# Designing a minibinder against bacterial thymidine kinase

Target, bacterial thymidine kinase: MCLNRRSSILNKKQVAQLGKIADELDTAVLAFGIRTDFQGELFEGSKYLLAWADNLKEIKTVCWCGRKATMVVRLDKEGNIVSQGEQLEIGGNEKYVPLCRAHFNKKKLSN

Starting binder: DDEEEEEIEALLENGPNTLFFFVVDPGGPRDSPLLDEAIRIAAAHPEAGIRVVPAHPVDNSPEVRRAVRRVIRAVRRVIRRRLRRLQ

Modelled complex:
């Protein structure tokens, strides 16, 4: 049950603690996430994971244009791109569409 | 793909003392039942030395699910192998 969404986004201190767990407990720590939110802003934990993880493994998706998708947009129920909102919408039925940076910047969902 | 799964398994086998960031680009920040399963499996076997942590809630799109399944299969194989060594 996902009741506390603020505690579900890692912050800087929590990422540092994951590194200590890996080192001090002889543990492989696998963190999962995306880089940026639907506005192109970093999630704080992802920022420090990109900087401090020993290994980065990108699990790829594609834009409708066939290029690598590195960005995401959020759609409302009418299918329109949402430009403003909370980084994380708890309990929502948001739809997210992967886009390459070019089509993210153009806000273009199809050819 | 199968090559990616084998690569992940190899990394985990040599990965104590390692912090990995699996970037599942791009999924939206939503709940992922499959990732929750990975978290529970790792938590149930702490002696295997694997922990799974979401940086934030991760989307459950078909593409993300396929990717996460590869990781889960790799994690399960590593855990099973390590538990057999501890018998």

All structures and binding outcomes below were computed, and none was measured experimentally.

## Step 1: L12Q/A55W

This pair was predicted to bind far worse than the starting design. Binder L12, in the first helix, had packed on target L30, while the backbone of loop residue A55 had hydrogen-bonded with target L10 and F32. The variant could not be docked reliably, so its contacts are unknown. Lost hydrophobic packing or crowding by tryptophan could be responsible. The starting design remained the running best.

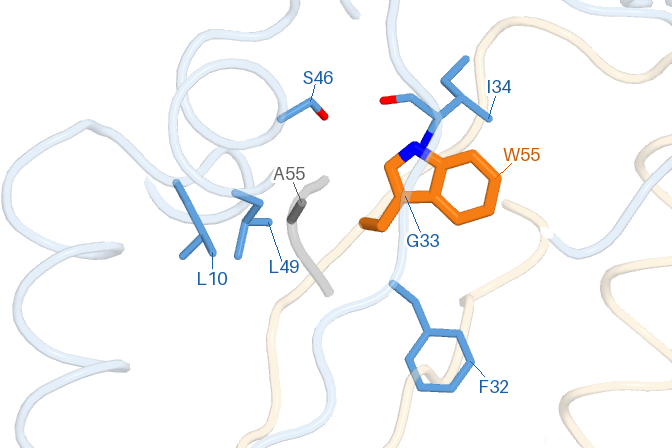
A55W laid onto the starting pose near target L10, F32 and I34, with the old side chain gray, the new one orange and target residues blue. These views use one predicted model apiece and draw its polar contacts as dashes; the text follows the consensus of the predictions, so the two can differ.

## Step 2: E4Q/D25N

Predicted affinity increased, and this variant became the running best. Binder D25, just past the first strand, had formed a salt bridge with target R35 but also lay near the like-charged E58. Neutral N25 gave up the bridge and the hydrogen bonds to target T61, and hydrogen-bonded to E58 instead. In the first helix, E4 had packed on target K57, whereas Q4 only grazed K60. Relief of charge repulsion is a plausible explanation, although neither change was tested alone.

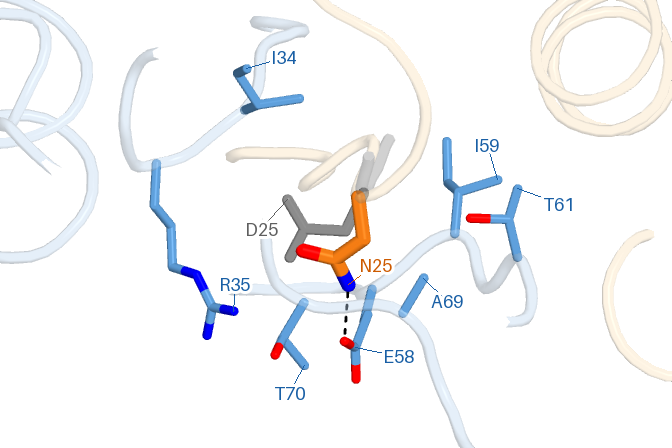
D25N beside target R35, E58, I59 and T61.

## Step 3: F21W/R30A

Together these changes were predicted to weaken binding and were dropped. Binder F21, on the first strand, sat in a pocket that included target F32, L49, L50 and L56. Tryptophan kept those contacts and also reached I34. In the following loop, alanine removed R30's packing on target Y96 and its hydrogen bond to the E94 backbone. That loss or a strained fit of the larger ring may account for the decline.

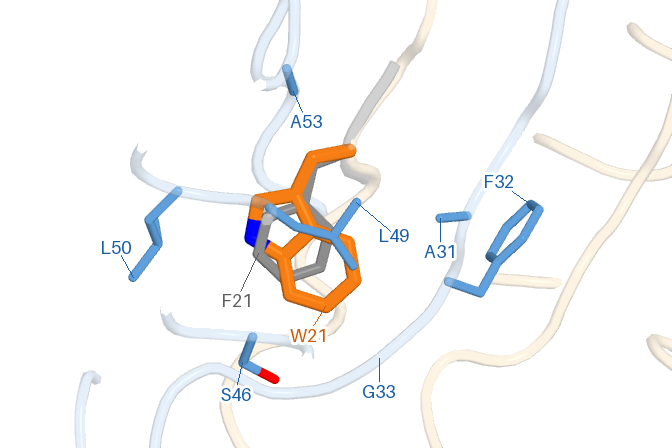
F21W among target F32, S46, L49 and L50.

## Step 4: F20T

This single change brought a large increase in predicted affinity. Binder F20, on the first strand, had packed on target L30 and N55. Threonine kept the backbone hydrogen bonds to target V29 and A31, let go of L30 and added a hydrogen bond to N55. Its small, beta-branched side chain favors strand geometry and probably suited this partly polar site better than a bulky ring. E4Q/F20T/D25N became the running best.

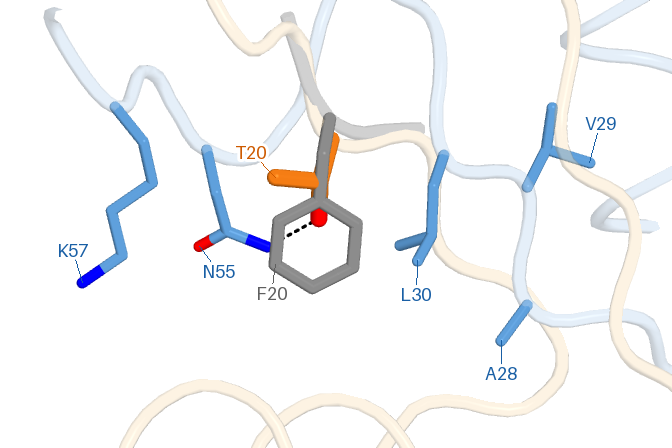
F20T near target V29, L30 and N55.

## Step 5: V23I

Despite adding only one carbon, V23I was predicted to weaken binding greatly and was set aside. Like valine, this first-strand isoleucine packed on target R35 and E58 and paired with the K57 and I59 backbone. Its own contacts therefore do not explain the result. Nearby, binder V24 and N25 lost their hydrogen bonds to target R35, which suggests that the extra bulk disturbed a close fit.

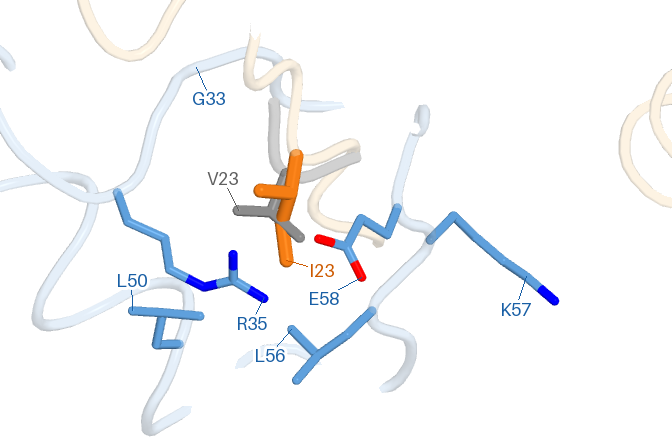
V23I near target R35, K57 and E58.

## Step 6: F22Y/A55F

The variant was predicted to bind much worse and was not kept. Tyrosine preserved binder F22's packing on target L30, F32 and K57 and added I59. At binder position 55, phenylalanine packed on target F32, G33 and I34 but lost alanine's packing and backbone pairing with L10. As with A55W, a large ring may have crowded this loop, though tyrosine's hydroxyl could also have been costly beside hydrophobic residues.

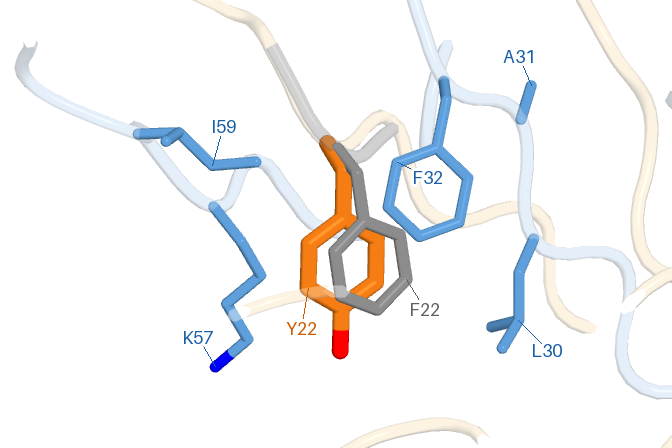
F22Y near target L30, F32, K57 and I59.

## Step 7: R30P

Predicted affinity decreased sharply, so R30 stayed. In place of arginine's contacts with target E94 and Y96, proline merely brushed E89. Elsewhere in the same binder loop, P26 came away from target T61 and P29 from I34. Both alanine and proline lacked arginine's reach, and proline's rigid backbone may also have reshaped the loop.

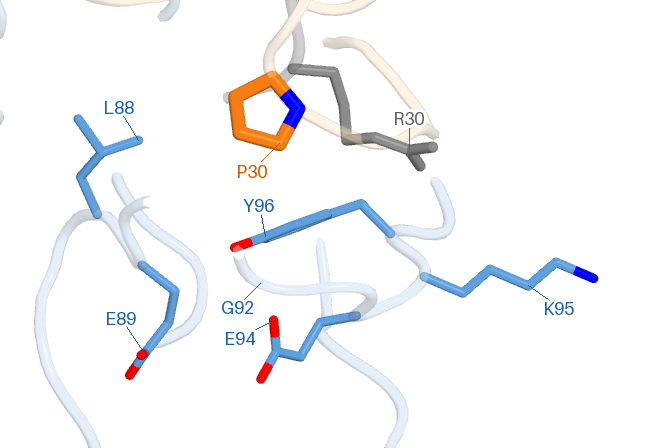
R30P near target E89, E94 and Y96.

## Step 8: G15A

Predicted binding was essentially unchanged, and glycine was retained. Binder G15, in the loop before the first strand, had only skimmed target T27 and A28, and alanine made no lasting contact. Binder P16 lost its packing on target D26, and N17 its backbone pairing with A22 and T27, so this edge of the interface appeared to tolerate some loosening.

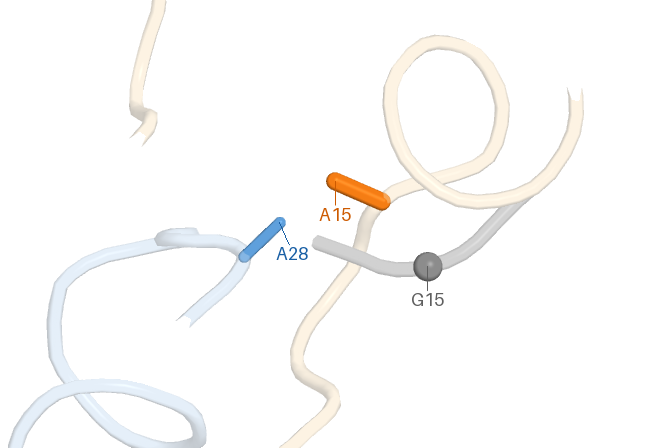
G15A near target A28.

## Step 9: T20N/P29I

A large decrease in predicted affinity ruled out this pair. Binder N20 still hydrogen-bonded to target N55 and gained contacts with V29 and L30, so that hydrogen bond did not ensure a good outcome. In the binder loop, P29 had packed on target I34, L88 and Y96, whereas isoleucine kept only L88 and picked up F43. Asparagine's poorer strand preference and the loss of proline's rigidity are both possible causes.

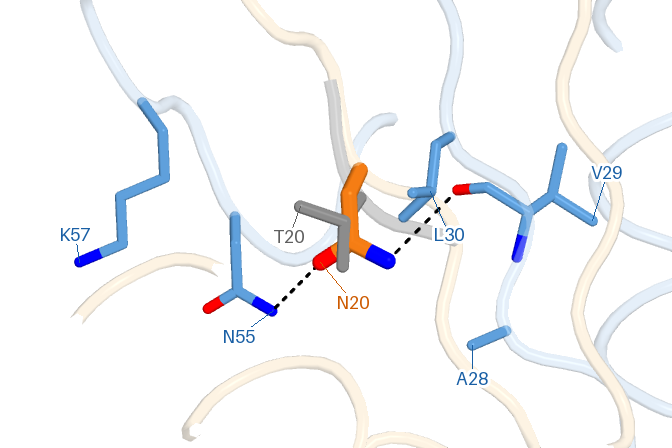
T20N near target V29, L30 and N55.

## Step 10: P29D

P29D was predicted to weaken binding and was discarded. The binder's aspartate formed a salt bridge with target R74 and hydrogen bonds to Y96 and the E89 backbone. It still packed on L88 and Y96 but lost I34. The new polar contacts may not have repaid the cost of stripping water from a charge and relaxing the loop.

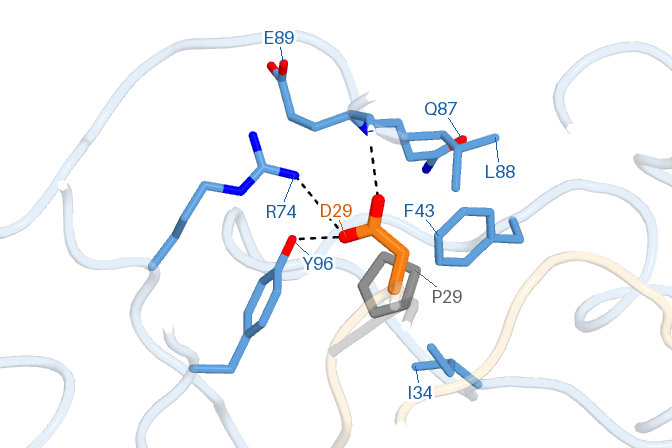
P29D among target I34, R74, L88, E89 and Y96.

## Step 11: P16Y

With tyrosine here, the design was predicted to bind far worse, and proline stayed. Binder P16 had rested on target D26, while Y16 found no stable partner. Farther along, binder V23 and N25 stopped packing on target R35. Because the D26 contact had also vanished in step 8 at no evident cost, proline's role in shaping the entry to the strand is the likelier explanation.

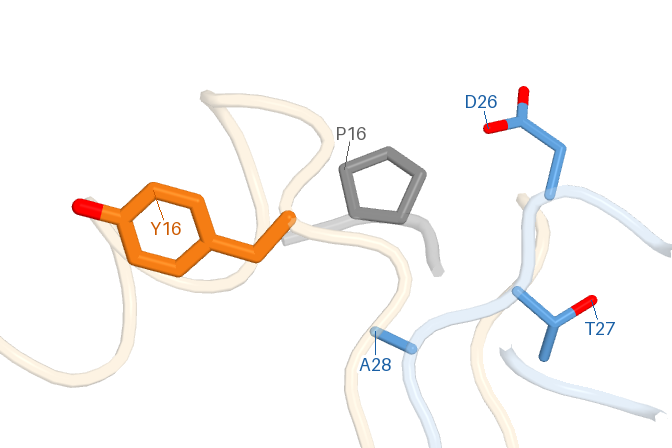
P16Y near target D26, T27 and A28.

## Step 12: N25K

Lysine was predicted to weaken binding severely and was rejected. Binder N25 had hydrogen-bonded to target R35 and E58 and paired with the I59 backbone, but K25 only packed on T61. Binder V24 also lost its hold on target I34 and R35. With opposite charges flanking this site, aspartate may have been repelled by E58 and lysine by R35, whereas a neutral amide could engage both.

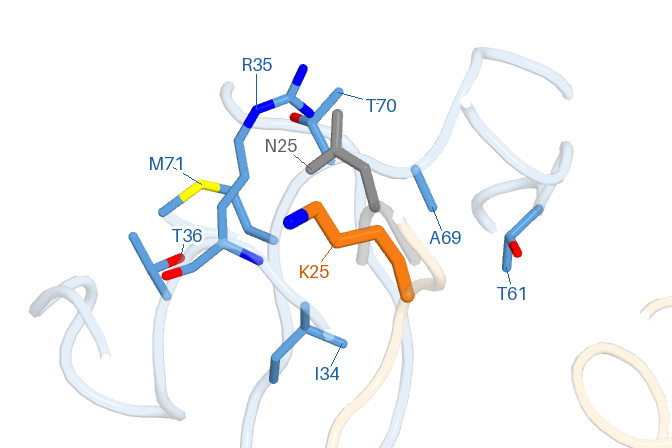
N25K near target R35, T61 and A69.

## Step 13: E63K

Reversing this charge left predicted affinity about the same, and the running best stood. Binder E63, in the third helix, had packed on and hydrogen-bonded to target T61. Lysine made only glancing contact with I59, K60 and T61, suggesting that the original hydrogen bond contributed little.

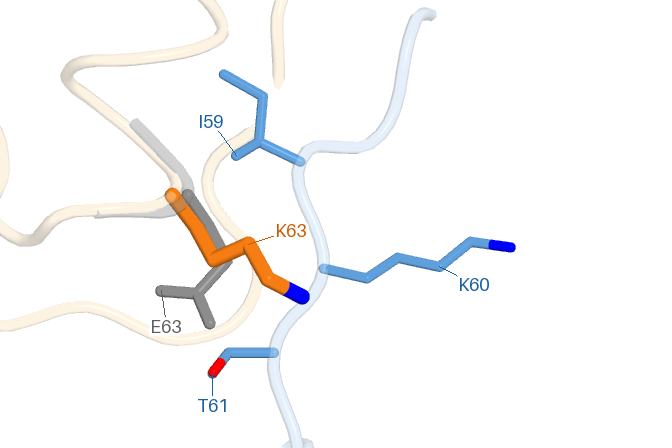
E63K near target I59, K60 and T61.

## Step 14: F22S/V52I

Predicted affinity decreased steeply, and neither change was carried forward. Binder S22 kept its backbone hydrogen bonds and touched target F32, but lost phenylalanine's packing on L30 and K57. On the second strand, I52 likewise kept target F32 and lost L30. Binder L12 also left L30, so the pair probably loosened the hydrophobic cluster around that target residue.

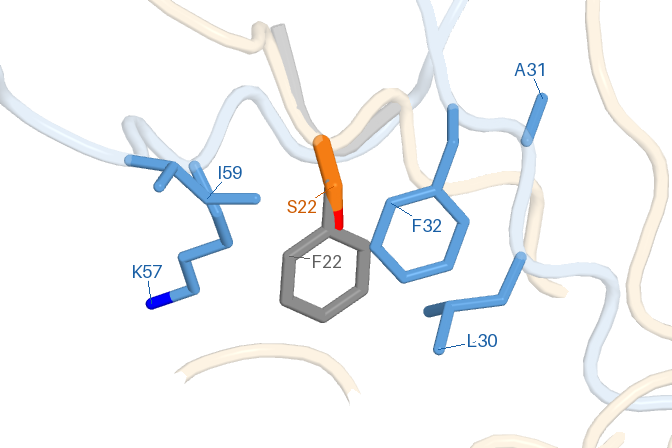
F22S near target L30, F32 and K57.

## Step 15: R51Q

This change made no appreciable difference to predicted binding and was not adopted. Glutamine lost binder R51's packing on target I21 but preserved the second strand's backbone hydrogen bonds with A28 and L30. The backbone seemed to matter more here than the side chain.

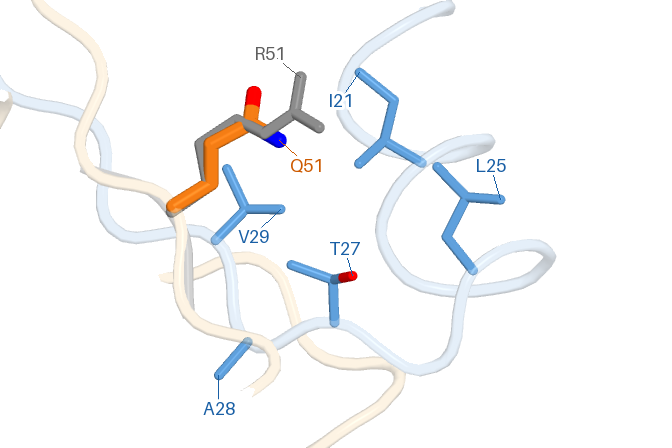
R51Q near target I21, T27 and A28.

## Step 16: T20L/G27M

The double variant was predicted to bind much worse and was abandoned. Binder L20 kept the strand pairing and packed on target N55, but could not offer threonine's side-chain hydrogen bond. In the loop, G27 had lightly touched target I34, T36 and V72, while methionine packed on T61. Leucine may have suited the strand less well, or the loop may have needed glycine's flexibility.

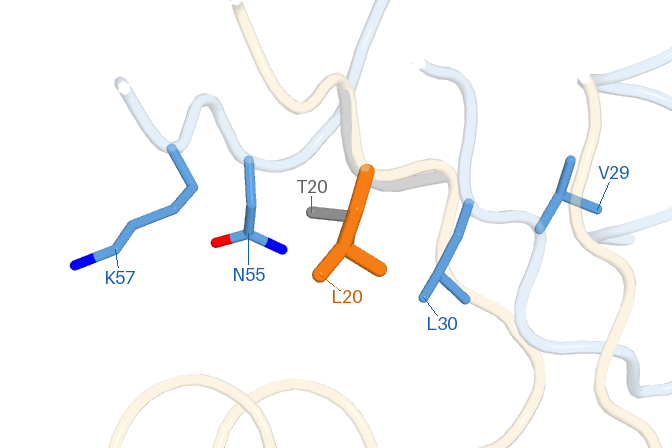
T20L near target V29, L30 and N55.

## Step 17: L12S/V71M

These changes were predicted to weaken binding substantially, leaving the running best in place. Serine lost binder L12's packing on target L30 and made no persistent contact. In the third helix, M71 packed on target F32 as valine had. The result echoed step 1 and hinted that position 12 needs a hydrophobic residue, although both tests included a second change.

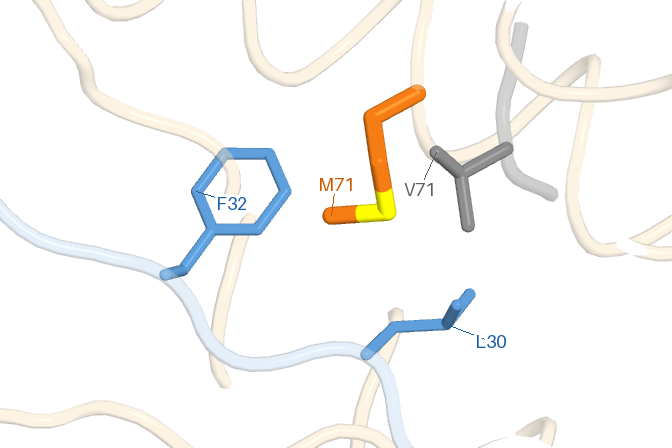
V71M near target L30 and F32.

## Step 18: F21V/F22I

Replacing both rings caused a large decrease in predicted affinity, and the pair was dropped. Binder V21 kept target L49 and L56 and gained A53, but no longer reached F32, G33, S46 or L50. Binder I22 still packed on target L30 and F32, trading K57 for I59. Both retained their backbone hydrogen bonds, which points to poorer side-chain filling as the likely cause.

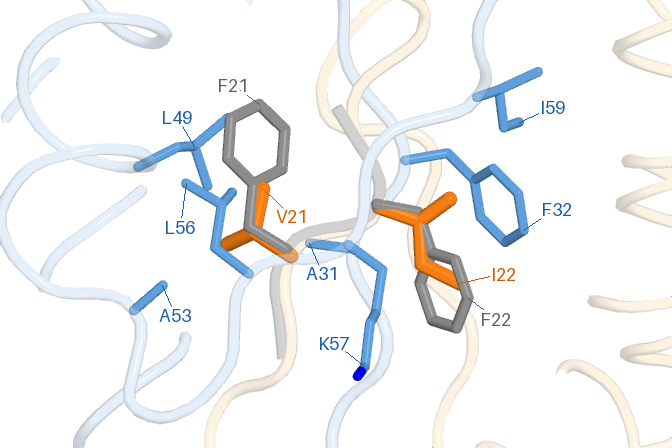
F21V/F22I near target F32, L49, L56 and I59.

## The final design

The best design overall was E4Q/F20T/D25N, from step 4. It had a confidently modelled interface and was predicted to bind far better than the starting design.

Final binder: DDEQEEEIEALLENGPNTLTFFVVNPGGPRDSPLLDEAIRIAAAHPEAGIRVVPAHPVDNSPEVRRAVRRVIRAVRRVIRRRLRRLQ

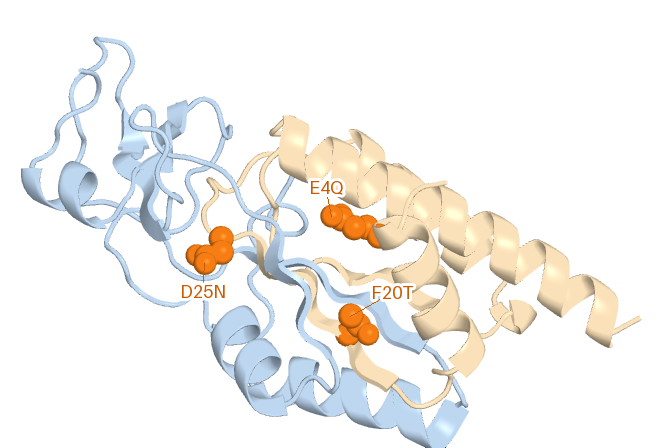
The final complex, with the target pale blue, the binder pale orange and side chains that differ from the start as orange spheres.

## What this target wants from a binder

The predictions favored a binder that joins the target's beta sheet. Binder residues 18 to 25 paired with target V29 to R35 on one side and D54 to I59 on the other, while a second strand paired with A28 to F32. Along the first strand, the preferred side chains were a small, beta-branched threonine at 20 beside target N55, valine rather than isoleucine at 23, and a neutral amide at 25 between target R35 and E58.

Hydrophobic packing complemented the pairing. Binder F21 filled the pocket by target L49, L50 and L56, while L12, F22 and V52 covered target L30, and F22, V52 and V71 gathered around target F32. The models favored keeping these residues and a small A55, though that evidence came entirely from paired changes.

In the loops, the predictions favored binder P16, P29 against target I34, L88 and Y96, and a long R30 reaching target E94 and Y96. Binder positions 15, 51 and 63 tolerated the changes tried. The models argued against extra bulk at 23, a charge at 25 or 29, and proline at 30, and a new salt bridge did not by itself improve predicted binding.